User: The target is a thioredoxin family protein from Amniculibacterium.

Target sequence: MMHSSSLPALVEFHSKTCGSCQTMENIIKELKLKFGNSINFISIDVDEYLPIAEHFDVKSVPTFILINNEVQIWRKSGLISKKEFSDLLKQQLDLL

Starting antibody Fv, numbered sequentially along each chain: VH: EVQLQESGPSLVKPSQTLSLTCSVTGDSSTLELWNWIRKFPGNKLEYMGYIFLKDVKVYNPSLESRISITRDTSKNQYYLQLNSVTTEDTATYFCARLDLLNNFFYWGQGTTLTVSS VL: QAVVTQESALTTSPGETVTLTCRSSTGAVTTSNYANWVQEKPDHLFTGLIGGTDNRLPGVPARFSGSLIGDKAALTITGAQTEDEAIYFCALLHSNLWVFGGGTKLTVL

Modelled complex:
Amino acid sequence: MMHSSSLPALVEFHSKTCGSCQTMENIIKELKLKFGNSINFISIDVDEYLPIAEHFDVKSVPTFILINNEVQIWRKSGLISKKEFSDLLKQQLDLL
Amino acid sequence: EVQLQESGPSLVKPSQTLSLTCSVTGDSSTLELWNWIRKFPGNKLEYMGYIFLKDVKVYNPSLESRISITRDTSKNQYYLQLNSVTTEDTATYFCARLDLLNNFFYWGQGTTLTVSS
Amino acid sequence: QAVVTQESALTTSPGETVTLTCRSSTGAVTTSNYANWVQEKPDHLFTGLIGGTDNRLPGVPARFSGSLIGDKAALTITGAQTEDEAIYFCALLHSNLWVFGGGTKLTVL
């Protein structure tokens, strides 16, 4: 049987020395608890996967990109509050 | 489930181009790298490179002058070309898919290629 | 030019716990190296076990686990079985390239 991921993916681009990325860690953990059955959470270290980060035109970290069916449907760079992020993800899931 | 199968010649002469095909069956995942890896006699593995999406390519610098990885999405296949081969290119060649979600490899069956006169 | 180093050989017995390690010449292994473990059995049968440090592939027995121990990636087999006799390779991602270790031959006596 063929299996396909129909879930959207939230891709976090980060680096080892990024303080803002460290601040987002707890927020991302909480979002995984709330949305983990509805959204695939992907973590990309830009120093180890640079050509992938360049393909997505990632210019700063953290950058978050929501992808559905290989199409970018939303992106944001920098700190995002838990409430704003949660509300955004809920809105995007409702549109799907 | 994803399955990968390598195909191509088992023997190539020195100075020629090695060409292999990886045929992929099963569902695609969220984001994927399509890799080539080879195993030399004596248990040494060498990562050769990948293609991501349509045209993002990363090659091992040791092979960069000789290697090409390409993909035909309509056939669900991707390809390895290695130019100007020598007997040191004799190895078992694997295609492998890496899913960025979990960052683990699904390995093909491997195909042994000998470079000899 | 990273070098990934593994034990060349280890011996264990059925029912024992054995840990294989994977060291990088560039420094401590972290989750950003996305450590992978693959098992090779005769006739070039390669089966992925672990990716992204500790993610077990579907169908891989629960006795296989991945972790970071100190500065190294580790594969632990809890309750080794005779069919676990194989060569185990690790791979680490360094600056866009996967680097494989030399493999550990595990003997189960």

Expert: All structures and binding outcomes here are computed predictions, not measurements.

User: How would you classify VH Asp27 to Ser, VH Leu98 to Phe and VL Ser32 to Asn together?

Expert: Affinity-reducing, as predicted. In CDR-L1, Asn32 rests against target Lys16 and Asp45 but lacks serine's hydrogen bond to Asp45. VH Leu33 and Asn103 also lose target Tyr49, while the VH swaps add no contact. The lost hydrogen bonds may explain the drop.

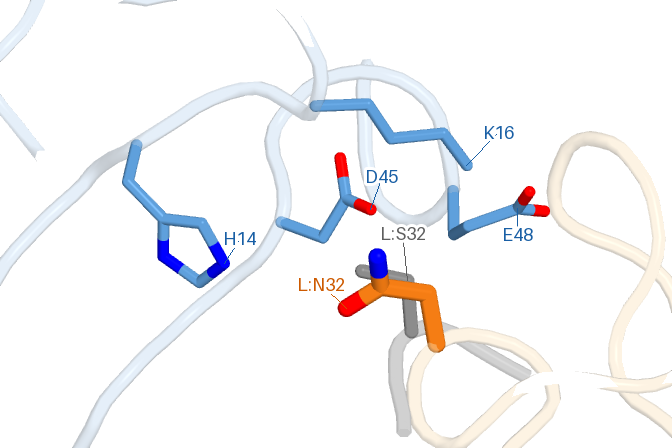
VL Ser32 to Asn near target Lys16 and Asp45, with the old side chain gray, the new orange and target residues blue. Each close-up shows one of several predicted models, with close polar atoms joined by dashes; only those that persist from model to model count as bonds in the text.

User: What happens to binding with VH Gly26 to Asn, Ser28 to His and Val56 to Trp?

Expert: Predicted binding decreases. In CDR-H2, Trp56 gives up valine's contact with target Pro51, lying against Glu54 and hydrogen-bonding to His55. VH His28 bonds through its backbone to target Ser5, and VH Asn26 makes no contact. These gains leave the decline unexplained.

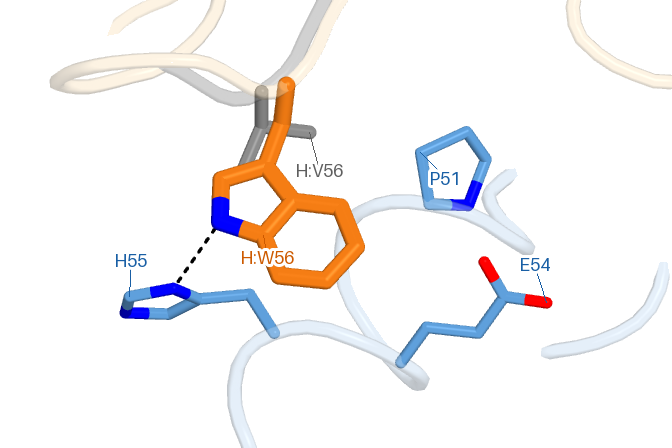
VH Val56 to Trp beside target Pro51, Glu54 and His55.

User: Good or bad for binding: VH Lys54 to Met and Leu100 to Thr?

Expert: Bad, in the model. Where lysine had no stable contact, VH Met54 reaches target Phe56, Ile67 and Glu70. But in CDR-H3, Thr100 loses leucine's contact with target Tyr49 and only grazes Ile42. The binder shifts, giving up other CDR-H2 contacts along the target helix.

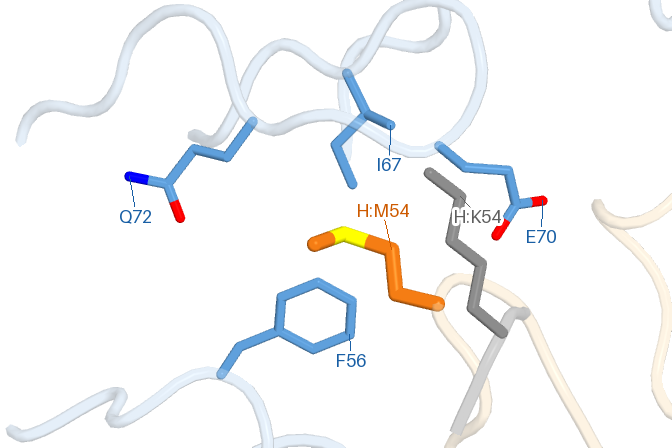
VH Lys54 to Met near target Phe56, Ile67 and Glu70, with the old binder overlaid on the new pose.

User: How do VH Leu33 to Gly, Tyr50 to Asn and Val56 to Pro affect recognition?

Expert: Predicted recognition suffers badly. VH Gly33 has no side chain to cover target Tyr49, VH Asn50 loses a faint touch on Pro51 and Ile52, and VH Pro56 keeps Pro51 but drops His55. Stripping away this much nonpolar contact is a likely cause.

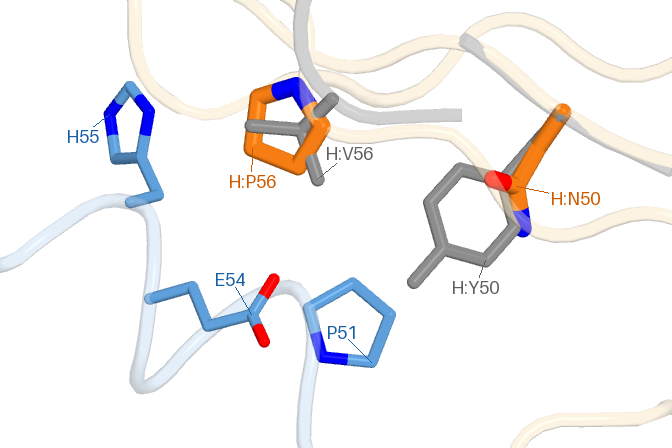
VH Val56 to Pro and Tyr50 to Asn near target Pro51 and His55, with the old binder overlaid on the new pose.

User: What do VH Gly26 to Asn, Ser28 to Ala and Tyr50 to Asn do to affinity?

Expert: Nothing meaningful; predicted affinity holds steady, and the parent sequence stays. The old residues at most brushed the target, and the new ones make no lasting contact. Tolerance of VH Asn50 here suggests the previous round's loss owes more to VH Gly33 or Pro56.

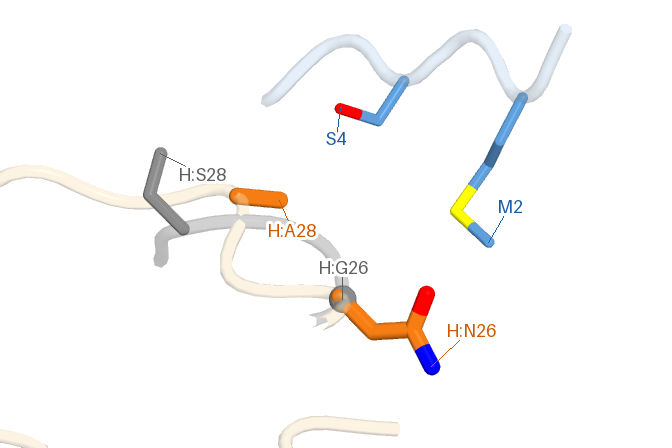
VH Ser28 to Ala and Gly26 to Asn near target Met2 and Ser4.

User: Can you classify VH Leu33 to Arg, Phe52 to Trp and Leu100 to Asn?

Expert: Predicted to be affinity-reducing. VH Arg33 adds a hydrogen bond to target Tyr49, and VH Trp52 extends beyond Ile52 and Phe56 to Ile42 and Ile44. VH Asn100 trades Tyr49 for Ile42. The binder moves, losing contacts with target Pro51 and His55, which may outweigh the additions.

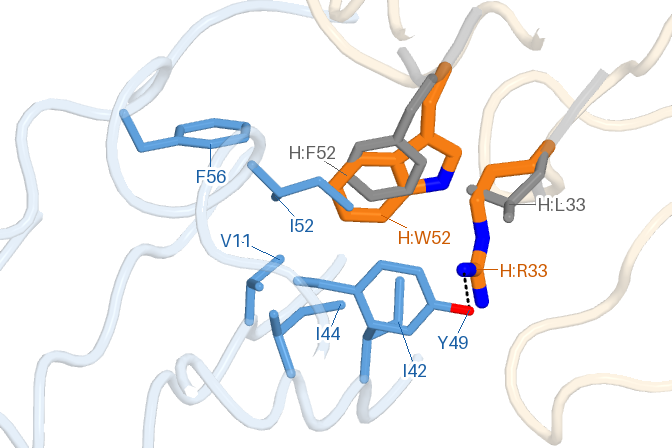
VH Phe52 to Trp and Leu33 to Arg near target Tyr49, Ile52 and Phe56, with the old binder overlaid on the new pose.

User: If VH Thr30 to Ser and Leu100 to Thr go in, what happens?

Expert: Binding is expected to decrease. In CDR-H1, Ser30 hydrogen-bonds to target Glu70 instead of Asn40, while VH Thr100 moves from Tyr49 to Ile44. VH Leu101 and Asn103 lose their contacts too, suggesting a less well seated CDR-H3.

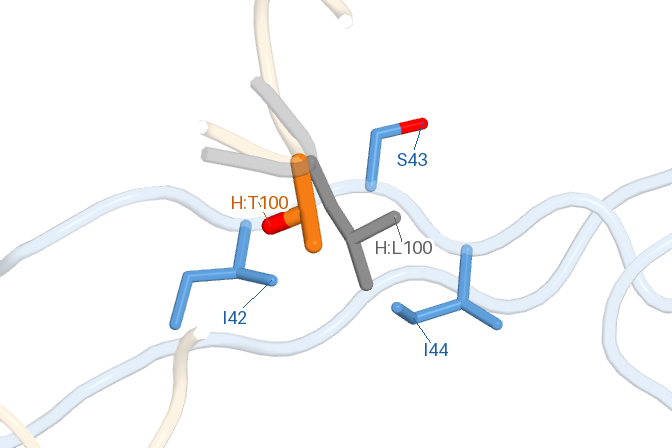
VH Leu100 to Thr near target Ile42, Ser43 and Ile44, with the old binder overlaid on the new pose.

User: Good or bad: VH Leu53 to Met, VH Leu100 to Val and VL Leu93 to Val?

Expert: Very bad for predicted binding. VH Met53 keeps leucine's contact with target His55, but both shorter valines lose Tyr49: VH Val100 meets Ile44 instead, and VL Val93 retains only Glu48. Uncovering that aromatic ring from both chains is plausibly costly.

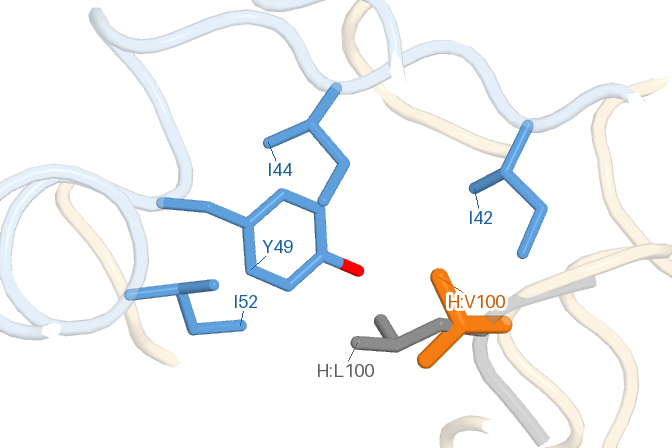
VH Leu100 to Val beside target Ile44 and Tyr49.

User: What is the effect on recognition of VH Leu100 to Thr with VL Asn96 to Tyr?

Expert: Modelled recognition suffers. In CDR-L3, Tyr96 lies across target Glu48, Leu50 and Pro51, sacrificing asparagine's hydrogen bonds to the target backbone. VH Thr100 again exchanges Tyr49 for Ile44, and the binder shifts. Either swap could be responsible.

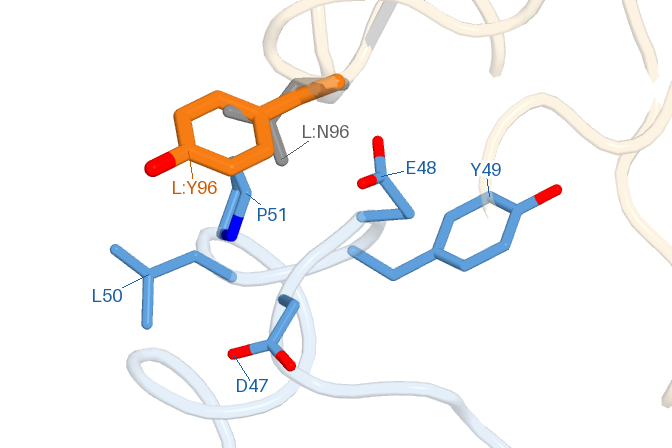
VL Asn96 to Tyr beside target Glu48, Leu50 and Pro51.

User: What do VH Leu33 to Lys, VH Phe52 to Val and VL Ser95 to Ala do to affinity?

Expert: They lower it sharply, by prediction. VH Lys33 only skims target Tyr49, the smaller VH Val52 keeps Ile52 but loses Phe56, and VL Ala95 lacks serine's backbone hydrogen bond to Glu48. The binder shifts, and thinner hydrophobic contact probably contributes to the loss.

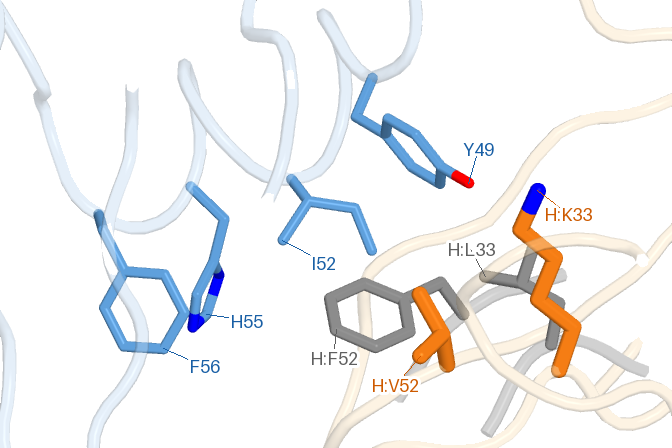
VH Phe52 to Val and Leu33 to Lys near target Tyr49, Ile52 and Phe56.

User: How would you classify VH Leu31 to His with Tyr50 to Trp?

Expert: Affinity-reducing, according to the model. VH His31 still meets target Ile42, and VH Trp50 makes firmer contact with Ile52, but VH Asn103 loses its hydrogen bond to Tyr49. Polar histidine may suit this greasy patch less well than leucine.

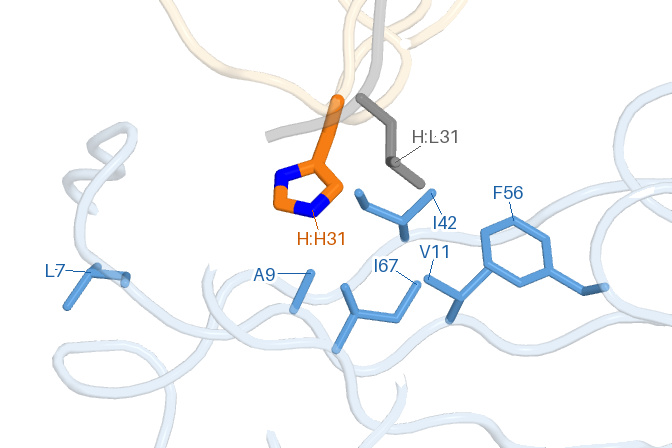
VH Leu31 to His near target Ala9, Val11 and Ile42.

User: What happens to binding with VH Lys54 to Met, VH Leu101 to Glu and VL Asn96 to Tyr?

Expert: Predicted binding increases, and this becomes the parent sequence. In a shifted pose, the previously idle VH position 54 nestles against target Phe56, Ile67 and Glu70. VL Tyr96 replaces hydrogen bonds with broad contact over Glu48, Leu50 and Pro51. VH Glu101 gives up Asn40 and Ile42. Met54 and Tyr96 each fared poorly alongside VH Thr100, so the combination seems to matter.

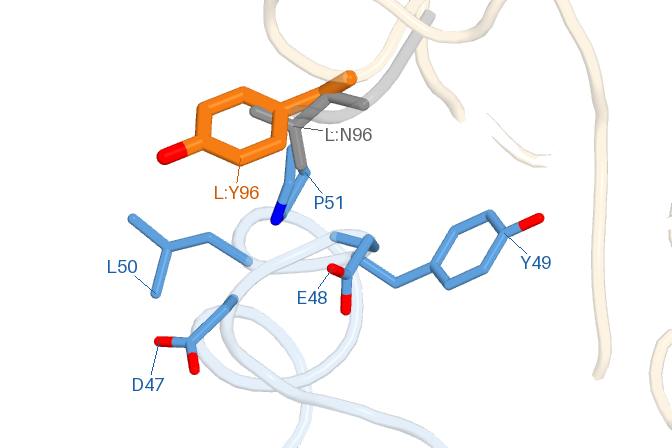
VL Asn96 to Tyr against target Glu48, Tyr49, Leu50 and Pro51.

User: Good or bad on this parent: VH Phe52 to Leu and Leu100 to Met?

Expert: The prediction is very bad. VH Leu52 keeps target Ile52 but loses Ile44, which VH Met100 picks up while retaining Tyr49. VH Leu31 slips from target Ala9 and Asn40 to Val11. These modest changes do not explain so large a drop.

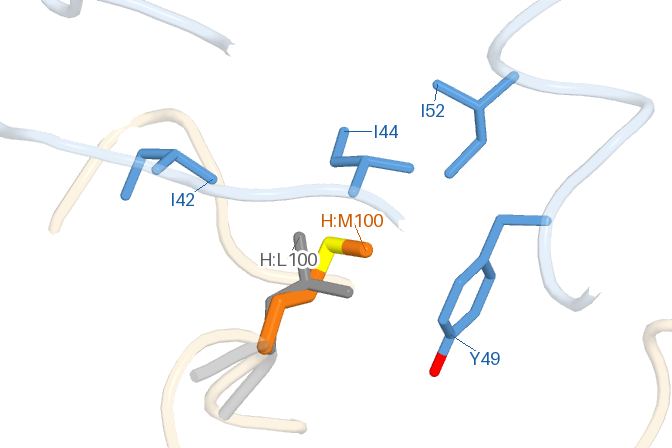
VH Leu100 to Met beside target Ile44 and Tyr49.

User: How is recognition affected by VH Phe52 to Ile, VL Tyr34 to Arg and VL Trp98 to Met?

Expert: Predicted recognition looks essentially the same, so none is kept. VH Ile52 loses target Ile44 and only brushes the target's Ile52, and VL Met98 drops a faint Tyr49 contact. VL Arg34 adds a salt bridge to target Glu48, which may offset those losses.

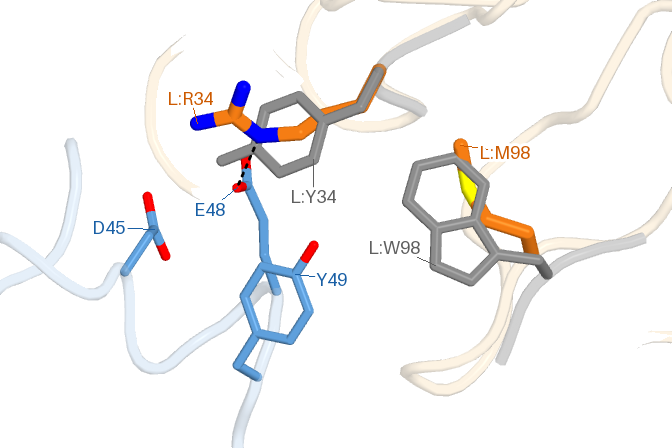
VL Tyr34 to Arg and Trp98 to Met near target Glu48 and Tyr49.

User: What do VH Leu100 to Thr and VL Trp98 to Arg do to affinity?

Expert: They raise predicted affinity, and both join the parent sequence. VL Arg98 replaces a glancing contact with target Tyr49 by a salt bridge to Glu48. This time VH Thr100 keeps Tyr49, adds Ile44 and hydrogen-bonds to the Ser43 backbone, as VH Glu101 now does. Threonine's methyl and hydroxyl seem to suit this strand in this setting, though the swaps' contributions cannot be separated.

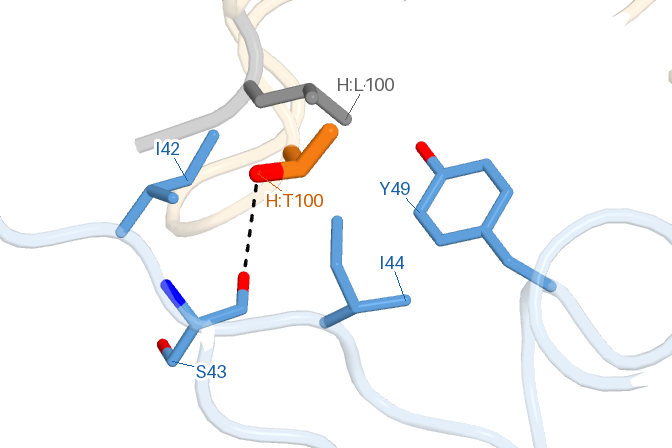
VH Leu100 to Thr beside target Ser43, Ile44 and Tyr49.

User: Can you classify VH Glu32 to Gly with VL Leu93 to Val?

Expert: Neutral in the prediction, leaving the parent unchanged. VH Glu32 only grazed target Met1, and the shorter VL Val93 loosens contact with Glu48. VL Leu93 no longer covers Tyr49 in this parent, which may make shortening it tolerable.

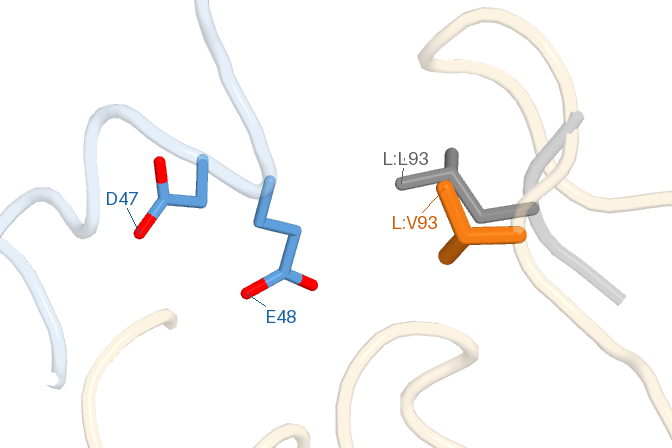
VL Leu93 to Val near target Asp47 and Glu48.

User: What happens with VH Thr100 to Leu, VH Asn103 to Tyr and VL Tyr96 to Asn?

Expert: Computed binding decreases, so the parent stands. VH Leu100 keeps target Tyr49 but loses Ile44 and the Ser43 bond. VH Tyr103 forfeits hydrogen bonds to Glu48 and Tyr49, and VL Asn96 regains a bond to the Leu50 backbone but leaves Glu48. The polar network around CDR-H3 appears to unravel.

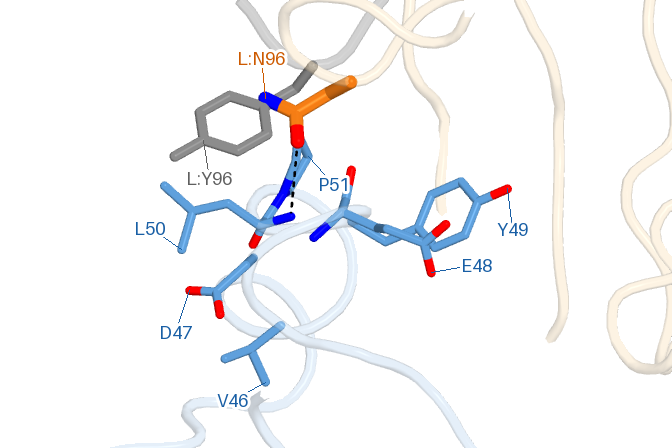
VL Tyr96 to Asn beside target Glu48, Leu50 and Pro51.

User: Which design is best overall?

Expert: The one carrying VH Met54, Thr100 and Glu101 with VL Tyr96 and Arg98. It is predicted to bind far better than the start, with a confidently modelled interface.

Final sequence: VH: EVQLQESGPSLVKPSQTLSLTCSVTGDSSTLELWNWIRKFPGNKLEYMGYIFLMDVKVYNPSLESRISITRDTSKNQYYLQLNSVTTEDTATYFCARLDTENNFFYWGQGTTLTVSS VL: QAVVTQESALTTSPGETVTLTCRSSTGAVTTSNYANWVQEKPDHLFTGLIGGTDNRLPGVPARFSGSLIGDKAALTITGAQTEDEAIYFCALLHSYLRVFGGGTKLTVL

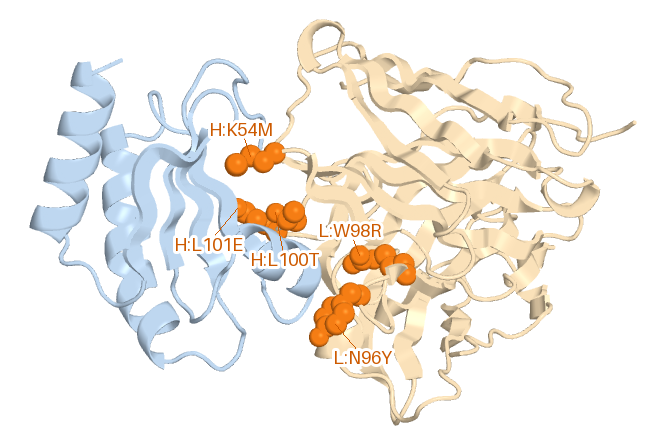
The whole final complex, with the target pale blue, the binder pale orange and side chains that differ from the start as orange spheres.

User: What does this target want from a binder?

Expert: The predictions favor hydrophobic cover with well-placed polar partners. Aromatic VH Phe52 sits on target Ile42, Ile44 and Ile52, nonpolar VH Met54 and Val56 surround Phe56, and VH Leu31 lies against Ala9. Target Tyr49 is held by VH Leu33 and Thr100, with a hydrogen bond from VH Asn103. Target Glu48 suits a positive charge such as VL Arg98, with aromatic VL Tyr96 alongside, while the Ser43 backbone takes hydrogen bonds from VH Thr100 and Glu101.

The predictions disfavor combinations that uncover target Tyr49, break VH Asn103's bonds, or replace VH Leu31, Leu33 or Val56. Shrinking VH Phe52 is risky, tolerated only in the round that added a Glu48 salt bridge. Since every swap came with others, these preferences are inferences, and a residue disfavored in one setting can suit another.